# Fitting a minibinder to the strand edge of an IrrE N-terminal-like domain

The surface that the binder covered on its target, an IrrE N-terminal-like domain-containing protein from Lactobacillaceae, centred on the exposed edge of a β-strand. Around that edge lay the target's N-terminus, a neighbouring helix and a lysine-bearing loop. Everything said here about structure and binding came from computational prediction rather than measurement.

Target sequence: MFDEVTTTLFNYAYDHNISVMAKSKIPEDWIPIAIPSRRLIIINMNWYQPREIPLQIAHETAHVLNGGTDYAAYSRCDTNPEEAAANQKAVQILMNLFLDDWMDIEDFNPVNFMETYRIPDRYFNLVKNTALTILA

Starting binder, 65 residues: SDNTAVIRIKRDKEGMVRLEIIVRDKDGNVVTVEIARVTPEDLMDILNLALSLIGPLKSAEVIFE

Co-folded model of the target and the binder:
């Protein structure tokens, strides 16, 4: 059984015709992957930092939505343009799904949101700008 | 391996297929879940890919809903 955040992200993928395979009892450092040509993502639910899993789901989903290279290795770093685009899209997915749209922009705390979802610090301006768009 | 699978296949009113695969180990713990929305034409390819990624199964039950 998946928690509410994971379920929301898997439903988002499903609604975009993206197949989700969630694996457990595999090595805790097994890298999640996307196979955009098959519209499939494979998520390690045994990941050693479970708070990162939502961002990983959004990241792999983003690879499929962007139409990138099959079997690209997941990275939290912007190691190439495809990874940079996937990470940026992943942040936007998380914000569109989990930012409370009734919240006033003055009440939004970007640092707390980023800590909750383990979003790397370099996306601070993206988070702020995306929140302005959502909450305007 | 001692893993078992239940594969559920259902067509929706729009003609798409919902594929659900739940794989359990010998103790009943869920070790893999796949959920996909695919065309009927892609179903067998997606199922074959899923089974190759799941690995050996002791048994599999297929349920058409």
């Amino acid at each position: 059984m998946f928690d509410e955040v994971t379920t929301t992200l898997f439903n988002y993928a499903y609604d975009h015709n993206i197949s989700v395979m969630a694996k457990s009892k595999i090595p805790e450092d097994w890298i999640p992957i996307a196979i955009p040509s098959r519209r499939l993502i494979i998520i390690n639910m045994n990941w050693y930092q479970p708070r990162e899993i939502p961002l990983q789901i959004a990241h792999e989903t983003a690879h499929v939505l962007n139409g990138g290279t099959d079997y690209a290795a997941y990275s939290r770093c912007d190691t190439n343009p495809e990874e940079a685009a996937a990470n940026q899209k992943a942040v936007q997915i998380l914000m569109n799904l989990f930012l409370d749209d009734w919240m006033d922009i003055e009440d939004f705390n970007p640092v707390n949101f980023m800590e909750t979802y383990r979003i790397p610090d370099r996306y601070f301006n993206l988070v702020k700008n995306t929140a302005l768009t959502i909450l305007a | 391996s001692d893993n078992t699978a239940v594969i559920r296949i259902k067509r929706d009113k729009e003609g798409m297929v919902r594929l659900e695969i739940i794989v359990r180990d010998k103790d009943g713990n869920v070790v893999t879940v796949e959920i996909a929305r695919v065309t009927p034409e892609d179903l067998m390819d997606i199922l074959n890919l899923a089974l190759s990624l799941i690995g050996p199964l002791k048994s599999a039950e297929v349920i058409f809903e």

In the starting model, the binder's third strand ran alongside the target's strand, with V31, V33 and I35 making backbone hydrogen bonds to the target's S24, A22 and V20, respectively. The binder's first helix lay against the target's M21, R38 and L40. Each new design was made from the best design so far and compared with it.

## The paired strand and the adjoining helix

Should the binder carry I35->L, the prediction was that its affinity for the target would fall steeply. I35, on the third strand, had rested against the target's Y14 while pairing with its V20. With leucine, the binder could no longer be placed with confidence. Isoleucine branches at the β-carbon, which favours strands, and that shape may have mattered more than hydrophobicity alone. I35 was kept.

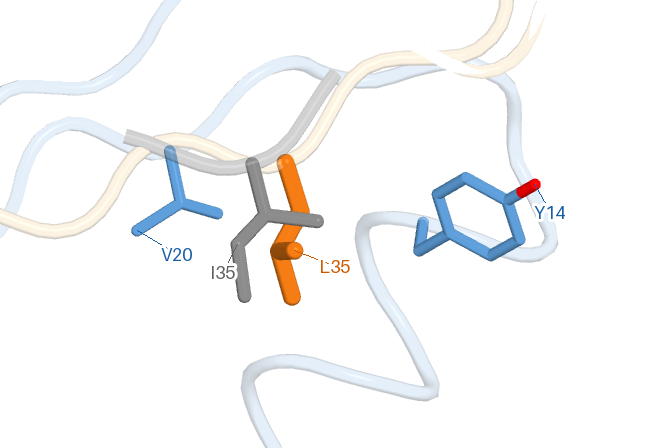
I35->L beside the target's Y14 and V20, with the old side chain gray, the new one orange and target residues blue. These views use one predicted model apiece and draw its polar contacts as dashes; the text goes by what most predictions agree on, which may be fewer bonds.

In the event of I46->R, affinity was predicted to increase greatly. I46, on the binder's helix, had only grazed the target's S19 and R38. The long, polar arginine hydrogen-bonded to S19 and to the backbone of R38, while the binder's L49 and L53 lost touch with the target's L40 and I42. The new bonds were not necessarily the cause, since simply removing a β-branched residue from a helix may have helped. This became the best design so far.

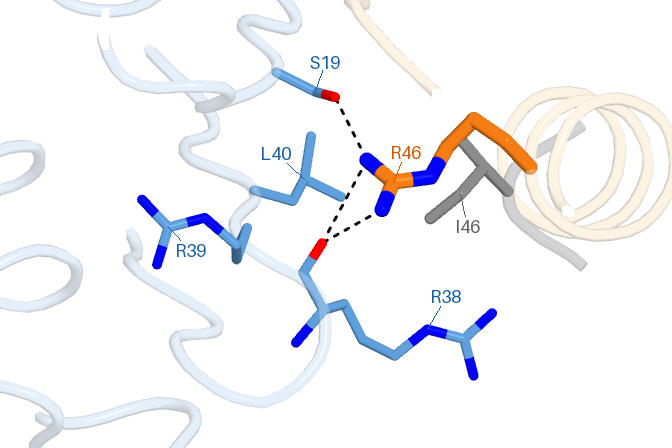
I46->R with the target's S19, R38, R39 and L40.

With T32->F, the binder was expected to bind far less tightly. T32, on the third strand, had touched the target's M21. Phenylalanine reached both M21 and K23, and the binder's L49 also met M21, so the contacts did not account for the loss. The rigid ring may have been too bulky for this spot, and the edit was dropped.

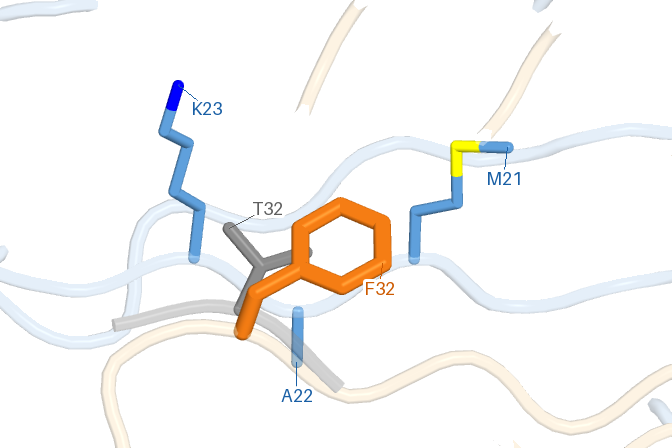
T32->F with the target's M21, A22 and K23.

Had the binder carried A50->K, its predicted affinity would have fallen sharply. A50, on the helix, had just brushed the target's M21, whereas lysine found no lasting partner. The binder's D12 gained a hydrogen bond to the target's Y14, but its T32, I35 and A36 lost side-chain contact with the target's M21, Y14 and S19. A long, charged residue here seemed to disturb the seating of the strand, and alanine stayed.

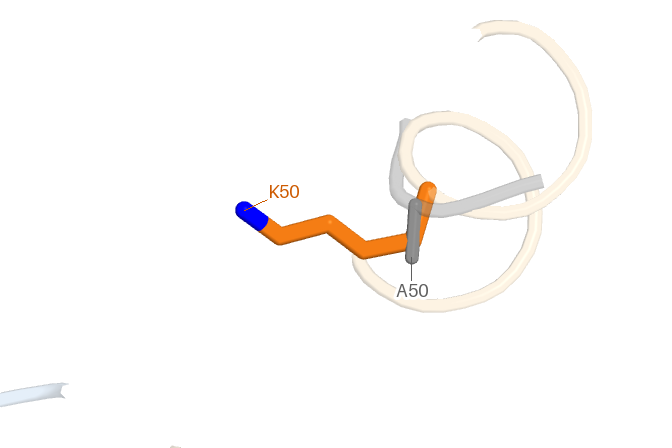
A50->K, with the old binder laid onto the new pose and no target residue close enough to be drawn.

## From the target's N-terminus to Y14

In the event of V33->F, the computed affinity increased. Like valine, phenylalanine lay against the target's M1 and F2 and kept the backbone bond to its A22. The binder's I35 also gained side-chain contact with the target's V20. A ring offers more surface to methionine and phenylalanine, so it probably covered this hydrophobic patch more fully. The edit joined R46 in the best design so far.

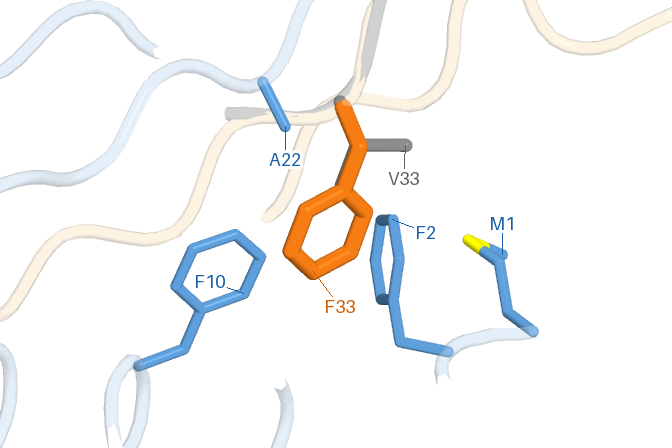
V33->F with the target's M1, F2, F10 and A22.

With V31->A, much weaker binding was expected. V31 had held one end of the strand pairing, bonding through its backbone to the target's S24 and leaning on its K25. The alanine design had no reliable placement on the target. Alanine could in principle make the same backbone bond, but it offers less surface and favours strands less, which may have loosened this end. Valine was retained.

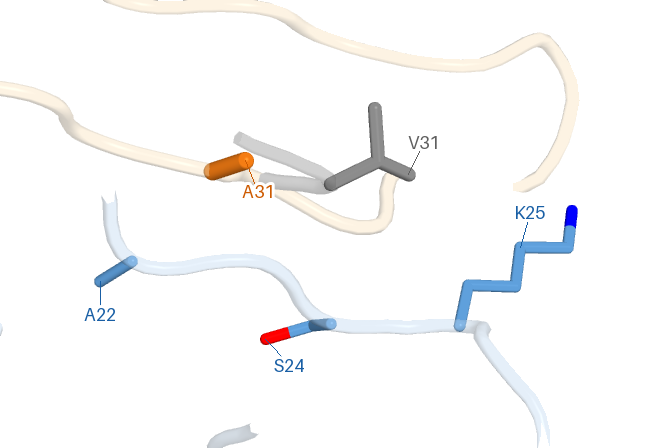
V31->A laid onto the earlier design's pose, with the target's A22, S24 and K25.

Should the binder carry A36->G, a steep fall in affinity was predicted. The methyl group of A36 had sat against the target's S19, and without it the binding position became uncertain. Glycine both removes that contact and makes the backbone more flexible, either of which could have unsettled the strand. The edit was discarded.

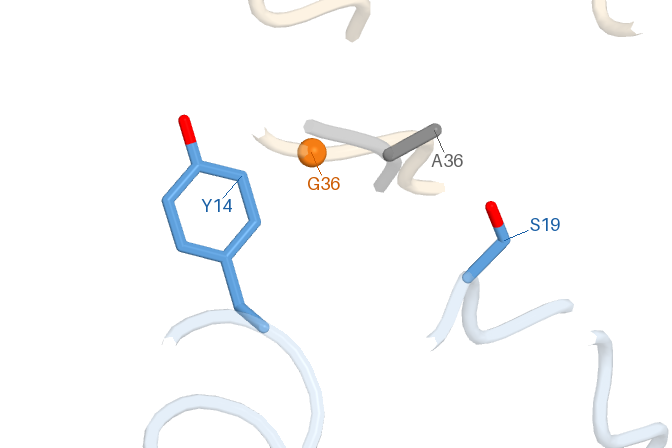
A36->G laid onto the earlier design's pose, with the target's Y14 and S19.

In the event of R18->A, affinity was predicted to decrease. R18, on the binder's second strand, had lain against the target's Y14, which alanine could hardly reach. New contacts from the binder's T32, I35 and L49 to the target's K23, F10 and L40 did not compensate. Arginine's long chain and flat, charged tip suit an aromatic ring, and that cover was probably missed. R18 stayed.

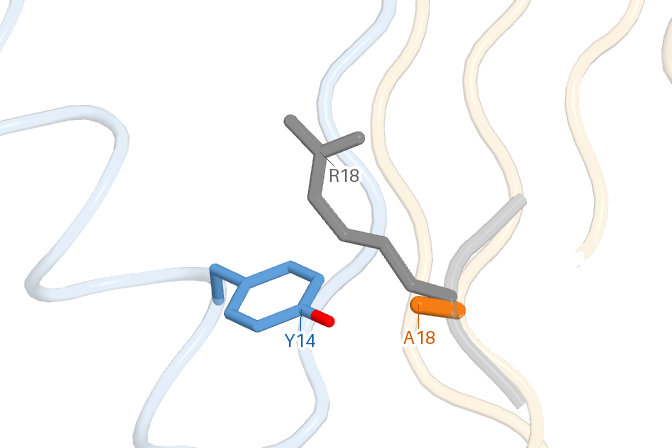
R18->A beside the target's Y14.

With I35->W, the binder was expected to bind much less tightly. Tryptophan preserved the backbone bond to the target's V20 and the contact with its Y14, but exchanged side-chain contact with V20 for contact with N11. Taken with the leucine result, this suggested a site suited to isoleucine's compact, β-branched shape. The edit was not kept.

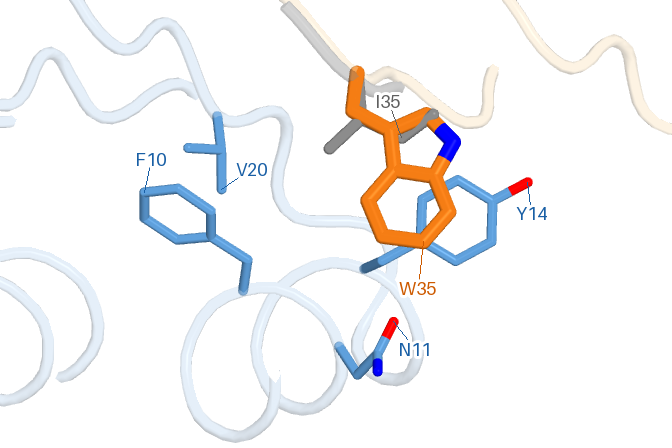
I35->W with the target's F10, N11, Y14 and V20.

Had the binder carried A36->L, its modelled affinity would have dropped a long way. Leucine only skimmed the target's Y14 and S19, and the binder's T32, I35 and R46 lost side-chain interactions with the target's M21, V20 and S19. Hydrogen bonds appeared from the binder's D12, R18 and T32 to the target's Y14, N11 and K23, suggesting a shifted fit. Position 36 seemed to need a side chain, but a small one, so alanine remained.

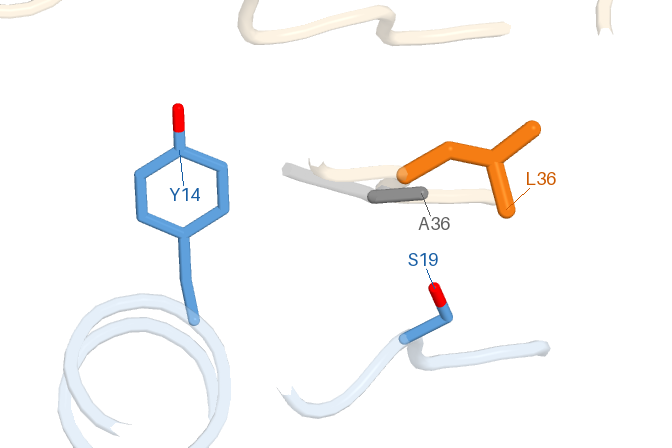
A36->L with the target's Y14 and S19.

In the event of V31->Q, a large decrease in affinity was predicted. Valine's contacts with the target's S24 and K25 gave way to a complex that could not be modelled with confidence. Glutamine is longer than valine and alanine shorter, but neither is β-branched, which pointed to shape and strand preference at this position. V31 again stayed.

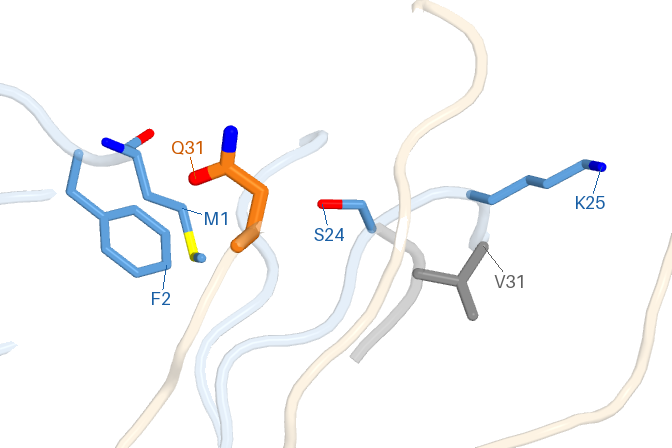
V31->Q laid onto the earlier design's pose, with the target's M1, F2, S24 and K25.

## The face over M21 and S19

With E34->R, binding was expected to be far weaker. E34, midway along the third strand, had lain on the target's M21, and the arginine design yielded no dependable arrangement. The edit reversed a charge near the binder's own R46, on a target surface that included K23, R38 and R39, so repulsion was a plausible cause. It was dropped.

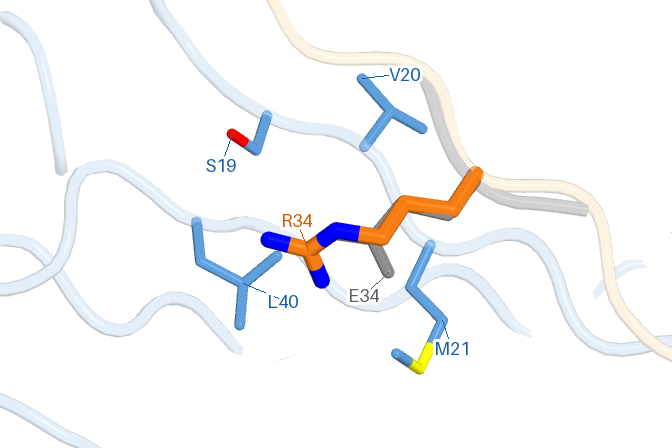
E34->R with the target's S19, V20, M21 and L40.

Should the binder carry T32->I, its affinity was predicted to rise. Isoleucine kept threonine's contact with the target's M21 and added its K23, although the backbone of the binder's L53 lost a hydrogen bond to that lysine. Phenylalanine had reached the same residues and fared much worse, so a more modest side chain probably fitted better against methionine and the carbon stem of lysine. This became the best design so far.

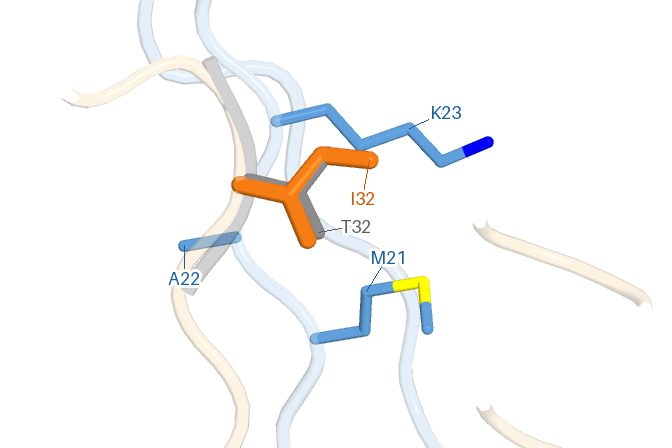
T32->I with the target's M21, A22 and K23.

In the event of I22->T, N29->D, E34->F and A36->S together, the computed affinity increased. On the second strand, T22 gave up isoleucine's contact with the target's M1. In the loop, D29 formed a salt bridge with the target's K25, where asparagine had had no stable partner. F34 spread over the target's S19 as well as M21, and S36 stayed small while adding a hydrogen bond to S19. The new contacts were all chemically sensible, but no edit was tested alone, so none could take the credit. All four entered the best design so far.

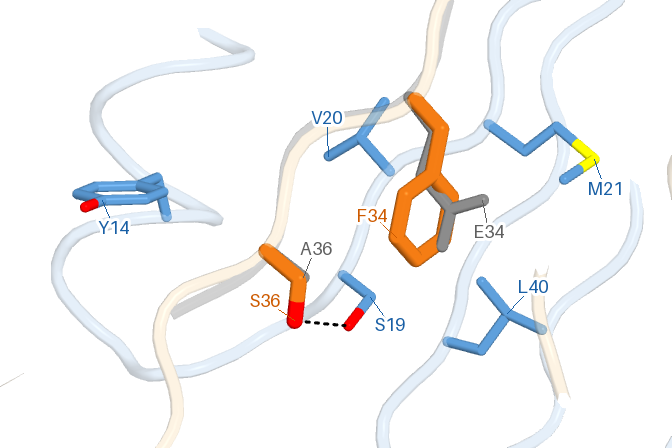
E34->F and A36->S with the target's Y14, S19, V20, M21 and L40.

## The helix and the flanks of the strand

With R46->L, the binder was expected to bind about as tightly. Leucine lost arginine's hydrogen bonds to the target's S19 and R38 backbone and made only glancing contact with S19. Those bonds therefore looked dispensable, at least in this design. Arginine and leucine both suit helices better than the original isoleucine, which could explain the results at this position, though the contacts did not settle it. R46 was retained.

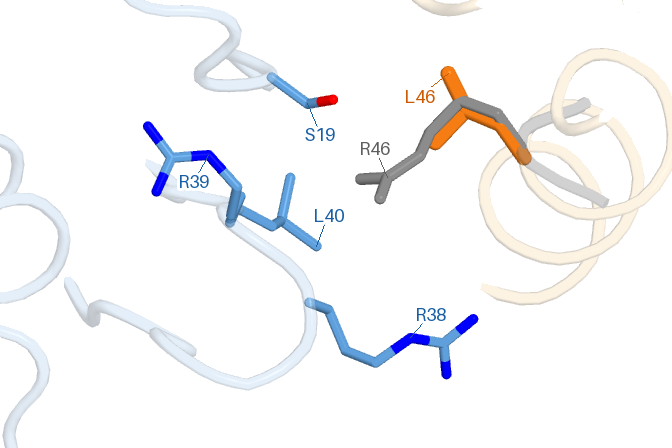
R46->L with the target's S19, R38, R39 and L40.

Should the binder carry F33->Y, its predicted affinity would hold roughly steady. Tyrosine kept the contacts with the target's M1 and F2 and the backbone bond to its A22. The shared ring appeared to do the work, while the hydroxyl found no partner on the target. F33 stayed.

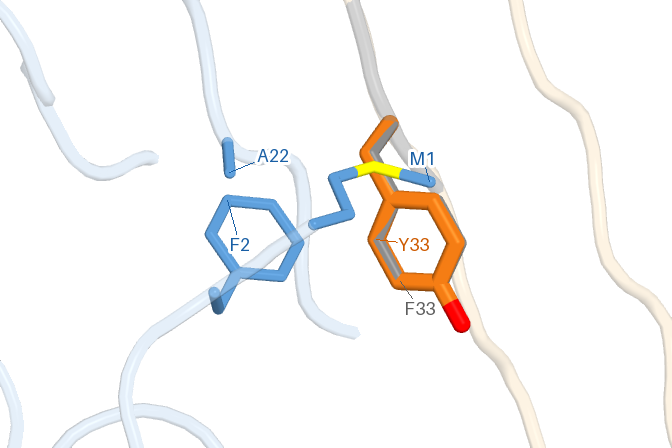
F33->Y with the target's M1, F2 and A22.

In the event of L49->I, affinity was predicted to stay more or less put. Both side chains rested against the target's R38 from the binder's helix. That flexible arginine could presumably accommodate either hydrophobic shape, and leucine was left in place.

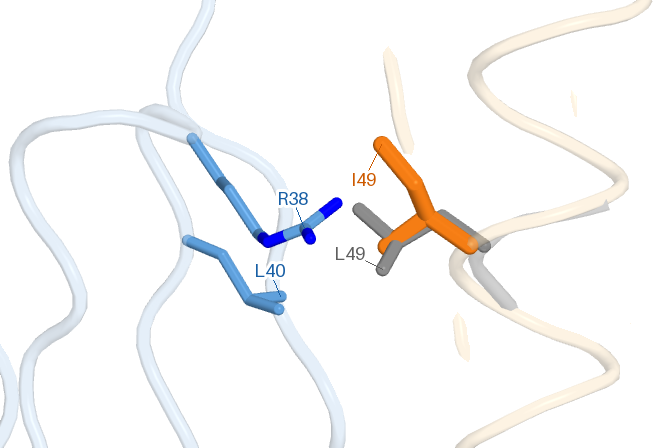
L49->I with the target's R38 and L40.

With I32->E, binding was expected to be about as tight. Glutamate left the target's M21 but formed a salt bridge with its K23. The binder's F33 and F34 gained contacts with the target's F10 and V20, and the L53 backbone regained its bond to the target's K23. Meanwhile, the binder's D29 lost its contact and salt bridge with the target's K25. Gains and losses apparently balanced, and I32 was kept.

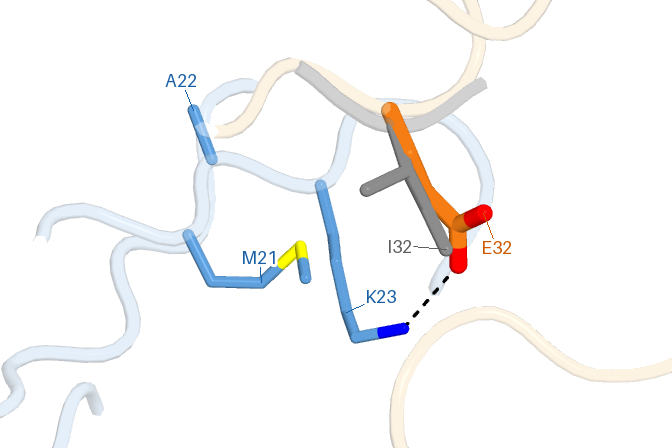
I32->E with the target's M21, A22 and K23.

## What this target wants from a binder

The best design overall carried I22->T, N29->D, T32->I, V33->F, E34->F, A36->S and I46->R. It had a confidently modelled interface and was predicted to bind far more tightly than the starting binder.

Final sequence: SDNTAVIRIKRDKEGMVRLEITVRDKDGDVVIFFISRVTPEDLMDRLNLALSLIGPLKSAEVIFE

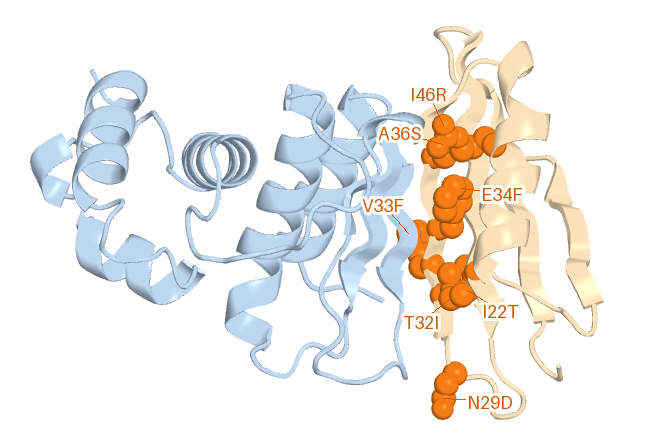
The whole final complex, with the target pale blue, the binder pale orange and the side chains that differ from the start as orange spheres.

The predictions favoured an interface carried by binder positions 31 to 36, paired with the target's strand edge. They preferred β-branched residues at the ends of that pairing, valine at 31 and isoleucine at 35, and an aromatic ring at 33 over the target's M1 and F2. Position 32 accepted either isoleucine against the target's M21 and K23 or glutamate paired with K23. Position 36 called for a small side chain, alanine or serine, beside the target's S19. Phenylalanine at 34 and aspartate at 29 were supported only as part of a group of edits.

Away from that strand, the predictions favoured arginine at 18 against the target's Y14 and alanine over lysine at 50. Arginine did much better than isoleucine at 46, where leucine later served about as well, and 49 took leucine or isoleucine.

The changes to avoid, by the same predictions, were losing the β-branch at 31 or 35, placing phenylalanine at 32, putting glycine or leucine at 36, trimming 18 to alanine, and introducing long, positively charged side chains at 34 or 50.